Editing a minibinder against a Yersinia mollaretii fimbrial subunit

The starting design is a 64-residue minibinder with four strands, the fourth of which lies along the target, alpha-related fimbriae minor subunit 1 from Yersinia mollaretii.

Target sequence: MKKTLLSIMTMAALVSSATATAAVETKNITVNAEIPHEITMKKSNGEDIKKIELVPDNNSPTTYGAKESIVIASHGQDVKINLIEDFKLVSTTESGNSFTDLTVTMDGTELATTPQKIGNKVSNIAKELTIVGKAPSTSKGGEKYTGVLKLNLEPVT

Starting design: GDREPDRVRLRFDDDRDLYYYEYQYYDDDEYYYAYYYYDYDENGNLRRVGIGLDVVVRVRRRRQ

Co-folded model of the target and the binder:
């Protein structure tokens, strides 16, 4: 216990002073470089996954979707993935409008707040992240929607 | 490939009883977030036990 607490405090010291409940603002320095990265998730081209724009389906004007080719590096371990919270996509231009039937999948496995195991023992194989949903029938052209997909990834030991 | 974040904060996740670093990036007039969770192994050494990733999702309905 004391050793664990001291190690946490050592890591916290690199971010300057902190309170028990407050965030400490600092620059990224040595701490992250000294701790091995167990998992990363990036686009297949090596870019960070920051923003995804859904595009309309040609045959269903209320259906929107996106597909992203991604790679998870996990040092030969399978991963478990969950959403931190339900994914929502809400209008920023018309109060009360939101997408329905939102589905997020990884290689065909639907993601949810409960963890789902994703095979990744061979880490360099691309996976497909898919988002699909339906705009409300009352939604007008030019309306904007936004949401945040909050993913949590952990190794399966 | 590893871009330096614009801000790093040490936070505590009450639900998981874990410390994590919140990495904040500013790009294209927006903020993007990644989270790096840490625990201790049986020898008392720090290890990264997981990551969190915030992906911004956008739609603009086409005008017809």
């Amino acid at each position: 216990m004391k050793k664990t607490l001291l190690s946490i405090m050592t890591m916290a010291a690199l971010v300057s002073s902190a309170t028990a409940t407050a965030a400490v603002e600092t620059k990224n320095i040595t701490v992250n470089a000294e701790i091995p990265h167990e998992i990363t998730m990036k686009k297949s081209n090596g870019e960070d996954i920051k923003k995804i724009e859904l595009v309309p389906d040609n045959n269903s004007p209320t259906t929107y979707g996106a597909k992203e080719s991604i790679v998870i590096a996990s040092h030969g371990q399978d991963v478990k993935i969950n959403l931190i919270e339900d994914f929502k996509l809400v209008s920023t231009t018309e109060s009360g409008n939101s997408f329905t039937d939102l589905t997020v999948t990884m290689d065909g496995t639907e993601l949810a707040t409960t963890p789902q195991k994703i095979g990744n023992k061979v880490s360099n194989i691309a996976k497909e992240l898919t988002i699909v949903g339906k705009a409300p029938s009352t939604s007008k052209g030019g309306e904007k929607y936004t949401g945040v997909l909050k993913l949590n990834l952990e190794p399966v030991t | 490939g590893d871009r330096e974040p614009d801000r790093v904060r040490l936070r505590f996740d009450d639900d998981r009883d874990l410390y994590y670093y919140e990495y904040q990036y500013y790009d294209d007039d927006e903020y993007y977030y990644a989270y790096y969770y840490y625990d201790y192994d049986e020898n008392g050494n720090l290890r990264r036990v997981g990551i969190g990733l915030d992906v911004v999702v956008r739609v603009r309905r086409r005008r017809q």

The fourth strand pairs its backbone with the target around K50 to L54 on one side and G142 to L153 on the other. Binder I51, V55, V57 and V59 meet mostly hydrophobic side chains, while tyrosines and charged residues on the other strands widen the interface. All structures and changes in binding described here are computed predictions rather than measurements.

The first trial is R16Q, in a binder loop where the arginine hydrogen-bonds to target N152 and forms a salt bridge with target E154. The edit is predicted to render the binder less sticky toward the target. Glutamine finds no lasting partner, and the binder sits differently. The site probably needs arginine's charge or reach. The starting design remains the running best.

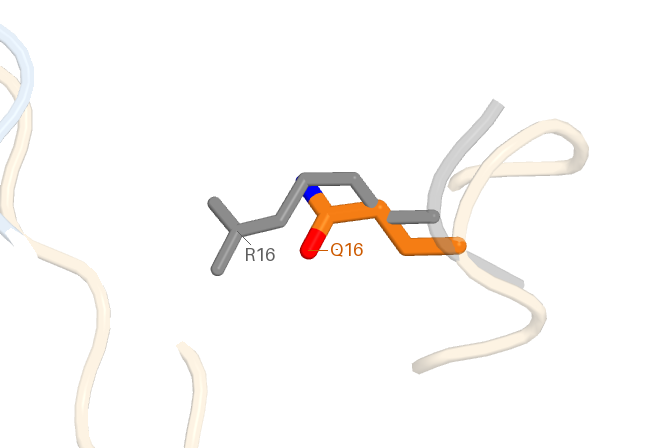
R16Q, with the old binder laid onto the new pose, the old side chain gray and the new one orange; target residues, blue in close-ups, are too distant to be drawn. Each close-up shows one of several predicted models, with close polar atoms joined by dashes; the text counts only contacts that most of the models share.

Next, R9V is examined, replacing a first-strand arginine that only grazes target E25. Predicted binding is essentially unaffected. Valine makes no steady contact, and binder Y23 lets go of target N32. The arginine seems to contribute little, and the edit is not kept.

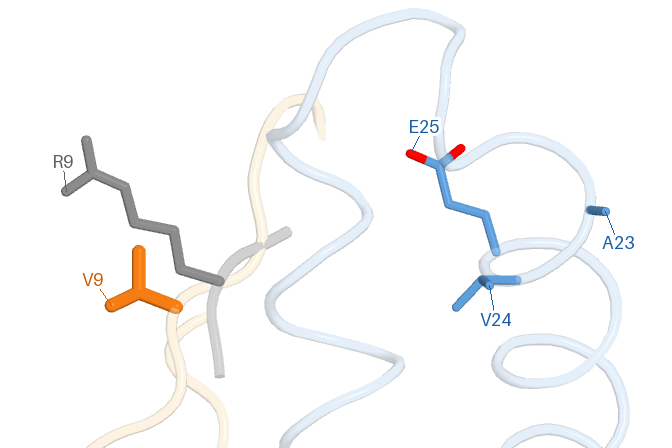
R9V with target A23, V24 and E25.

I51L changes a fourth-strand residue that rests against target I39, T40 and L153 and pairs with the L153 backbone. With leucine in place, the binder is predicted to bind more tightly. The local partners are the same, but binder Y21 gains target I35 and binder Y23 gains target H37, while binder Y38 and Y40 lose hydrogen bonds. Leucine branches farther from the backbone and may fit better, though the contacts do not settle why. I51L is carried forward.

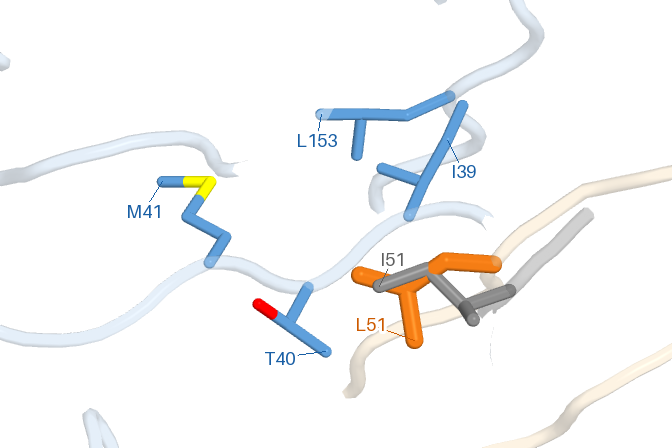
I51L with target I39, T40, M41 and L153.

E4P+R48Q alters a loop glutamate that brushes target N32 and a fourth-strand arginine that, in the running best, forms a salt bridge with target E154. The pair probably improves binding, going by the prediction. Binder P4 has no steady contact, while binder Q48 lies against target I39 and hydrogen-bonds to the backbone of target E38 and I39. An amide suits exposed backbone, but proline could also help by stiffening its loop, so neither edit can take sole credit. Both join the running best.

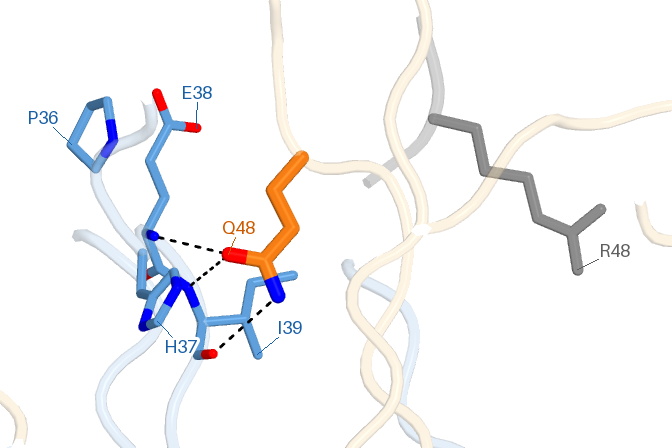
R48Q, with the old binder laid onto the new pose, beside target P36, H37, E38 and I39.

V59L enlarges a fourth-strand valine nestled among target L54, Y64, L89, F99 and Y145. In the model, this leaves the binder about as sticky as before. Leucine keeps most of those neighbours but loses target L89 and the backbone hydrogen bond to target Y145, while binder R60 gains one to target L54. The strand apparently adjusts to the extra bulk without benefit, so valine stays.

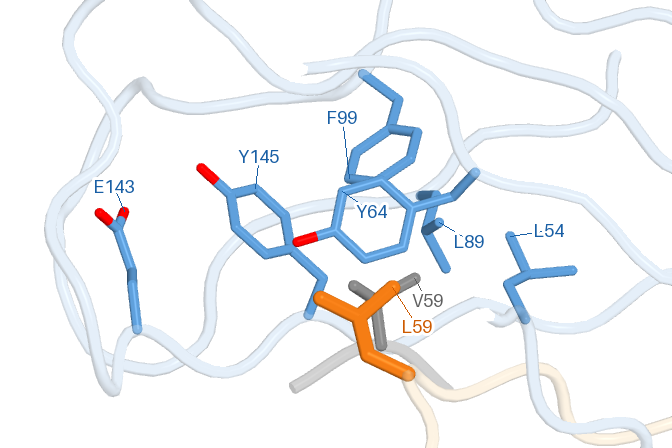
V59L with target L54, Y64, L89, F99, E143 and Y145.

Y19F removes the hydroxyl from a second-strand tyrosine that leans on target I8. Computed binding is largely unaffected. Phenylalanine still meets target I8 and also reaches target T4, suggesting that the ring is enough for this contact. The running best is unchanged.

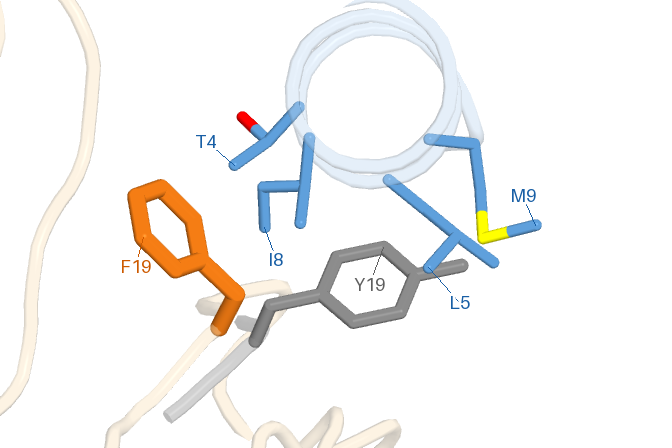
Y19F with target T4, L5, I8 and M9.

V59P returns to the valine that sits among target L54, Y64, L89 and F99 and pairs with the backbone of target Y145. This variant is predicted to bind far more loosely. Proline only skims target Y64, G142 and E143, the pose shifts, and binder R16 loses target N152 and E154. Proline lacks a backbone NH, but leucine also loses the Y145 hydrogen bond and is tolerated. The likelier cause is therefore a distorted strand together with lost hydrophobic packing. The edit is dropped.

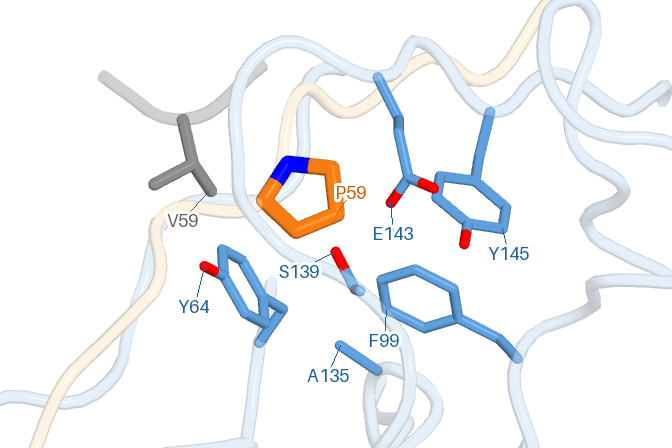
V59P, with the old binder laid onto the new pose, beside target Y64, F99, A135, S139, E143 and Y145.

Q48R+L51I restores two starting residues. Binder Q48 currently bonds to the backbone of target E38 and I39, and binder L51 contacts target I39, T40 and L153. The pair is expected to impair binding. Isoleucine keeps leucine's partners, while arginine turns to target E154 and binder R16 loses its salt bridge there. The arginines may compete for that carboxylate, although this trial cannot separate the two edits. Binder Q48 and L51 stay.

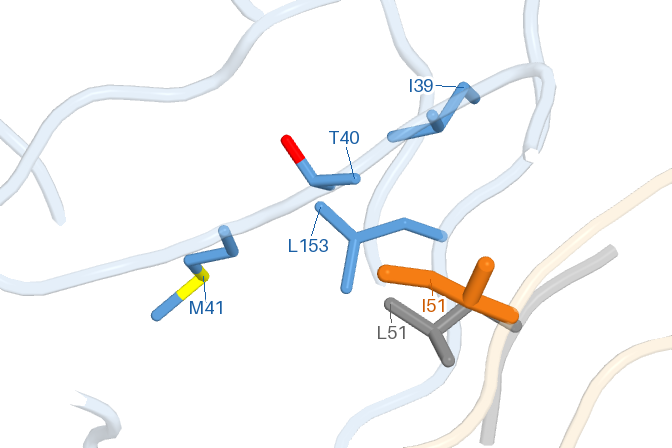
L51I with target I39, T40, M41 and L153.

R62A trims a loop arginine that lightly touches target Y64, G141 and G142. The modelled binder comes out no more or less sticky. Alanine still brushes both glycines, so the long side chain looks dispensable. The edit is not retained.

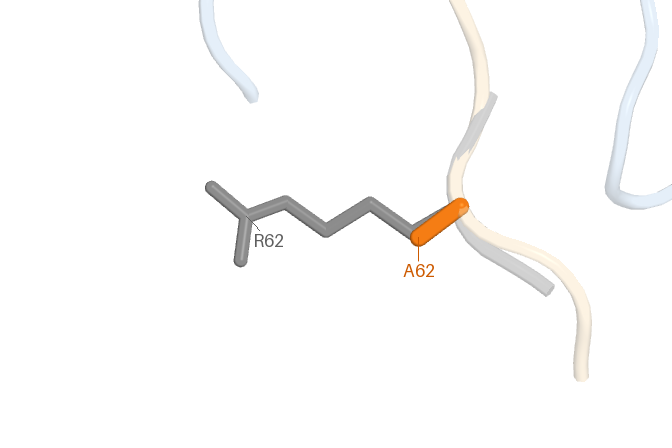
R62A, with no target residue near enough to be drawn.

Here Q48E is examined, putting a charge on the residue that bonds to the backbone of target E38 and I39. Predicted binding is about the same. Glutamate keeps the bond to target E38 and trades target I39 for a hydrogen bond to target H37. This loop seems to accept either polar side chain of that length. Glutamine remains in the running best.

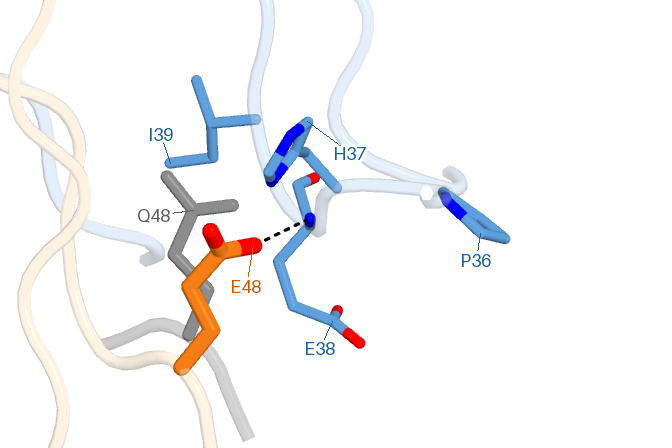
Q48E with target P36, H37, E38 and I39.

D6L replaces a first-strand aspartate that has no regular contact with the target. With this edit, the binder is predicted to bind as before. Leucine finds no partner either, presumably having nothing to bury itself against, and is not kept.

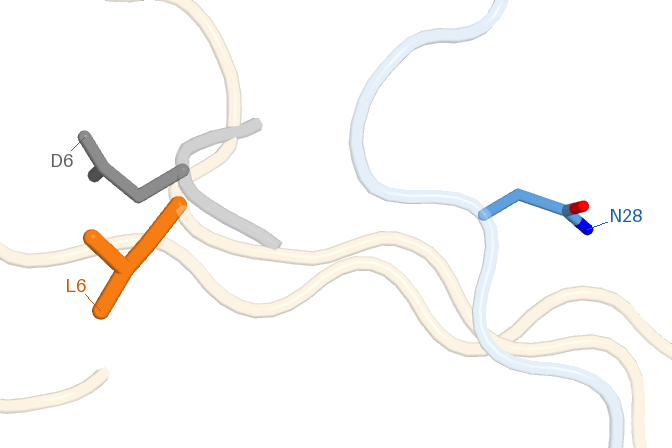
D6L with target N28.

R7M changes the neighbouring arginine, which just reaches target N28. It probably makes no difference to computed binding. Methionine has the same glancing contact, and a new salt bridge between binder D28 and target K51 brings no clear gain. The position looks peripheral, and the running best stands.

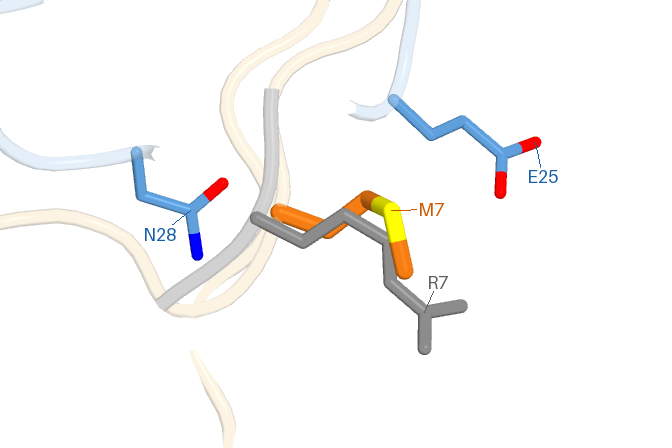
R7M with target E25 and N28.

V56P edits a fourth-strand valine that touches target K51 and makes backbone hydrogen bonds with target K50 and I52. The edit renders the binder stickier in the prediction. Proline gives up the bond to target K50, keeps the one to I52 and lies against both lysines. Binder D28 gains a salt bridge with target K51 and binder Y32 a hydrogen bond to target D48, while binder D54 loses its salt bridge with target K150. The ring may hold the backbone in a shape that suits this spot, outweighing the missing NH. V56P is carried forward.

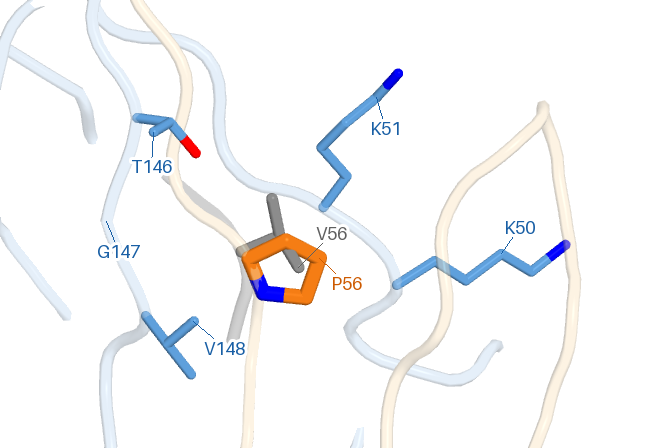
V56P with target K50, K51, T146, G147 and V148.

D17Y+Y23F changes two second-strand residues. The aspartate grazes target K2 and K3, while the tyrosine contacts target N32 and H37 and hydrogen-bonds to the latter. Modelled binding is essentially unaffected. Binder Y17 has no stable contact, and binder F23 settles against target V31, N32 and I35. New hydrophobic contact may offset the lost hydrogen bond, though the separate effects are unknown. Neither edit is kept.

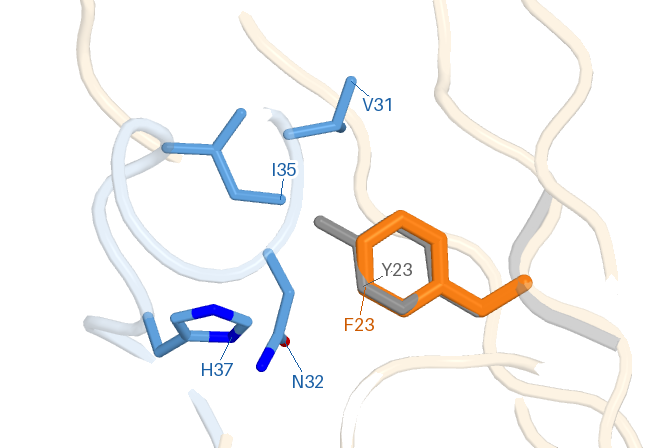
Y23F with target V31, N32, I35 and H37.

Y32R replaces a third-strand tyrosine that lies against target D48 and K50 and hydrogen-bonds to that aspartate. The variant is expected to bind much as before. Arginine keeps both neighbours and forms a salt bridge with target D48, apparently an even exchange of polar interactions. Tyrosine stays.

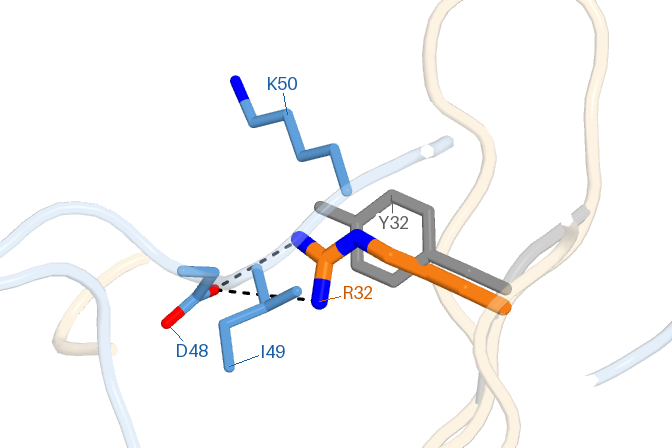
Y32R with target D48, I49 and K50.

D17W puts a large ring in place of the second-strand aspartate that skims target K2 and K3. It is predicted to make no real difference to binding. Tryptophan only brushes target M1 and K3, so there seems to be no pocket for it to fill. The edit is not kept.

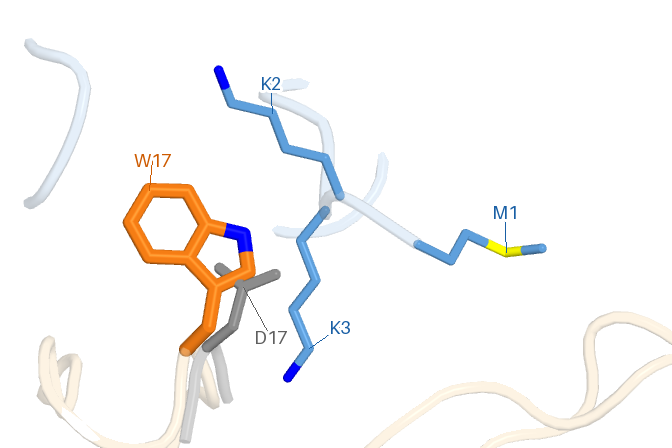
D17W with target M1, K2 and K3.

The overall best is E4P+R48Q+I51L+V56P. It is predicted to bind far better than the starting design, and its interface is modelled with confidence.

Final design: GDRPPDRVRLRFDDDRDLYYYEYQYYDDDEYYYAYYYYDYDENGNLRQVGLGLDVPVRVRRRRQ

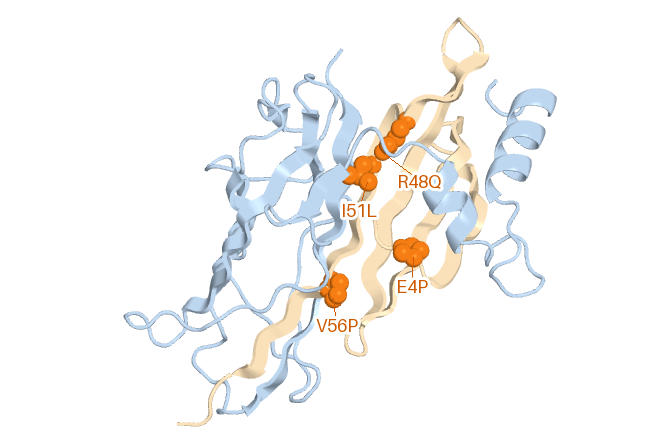
The whole final complex, with the target pale blue, the binder pale orange and side chains that differ from the start as orange spheres.

The predictions favor a binder whose fourth strand pairs with the target backbone and presents aliphatic side chains at positions 51, 53, 55, 57 and 59. Leucine is preferred to isoleucine at 51, and either valine or leucine serves at 59. Proline is favored at 56, beside target K50 and K51, but should be avoided at 59, where the side chain needs to sit among target L54, Y64, F99 and Y145.

Around that strand, the predictions favor keeping binder R16 for target N152 and E154, rather than shortening it to glutamine. Glutamine or glutamate at binder position 48 suits the loop around target E38, whereas arginine appears less suitable, though it is only compared in paired edits. Binder D27 and D28 complement target K50 and K51, and tyrosine or arginine at binder position 32 can engage target D48. The hydrophobic replacements tried at binder positions 6, 7, 9, 17 and 62, which hardly reach the target, bring no predicted gain.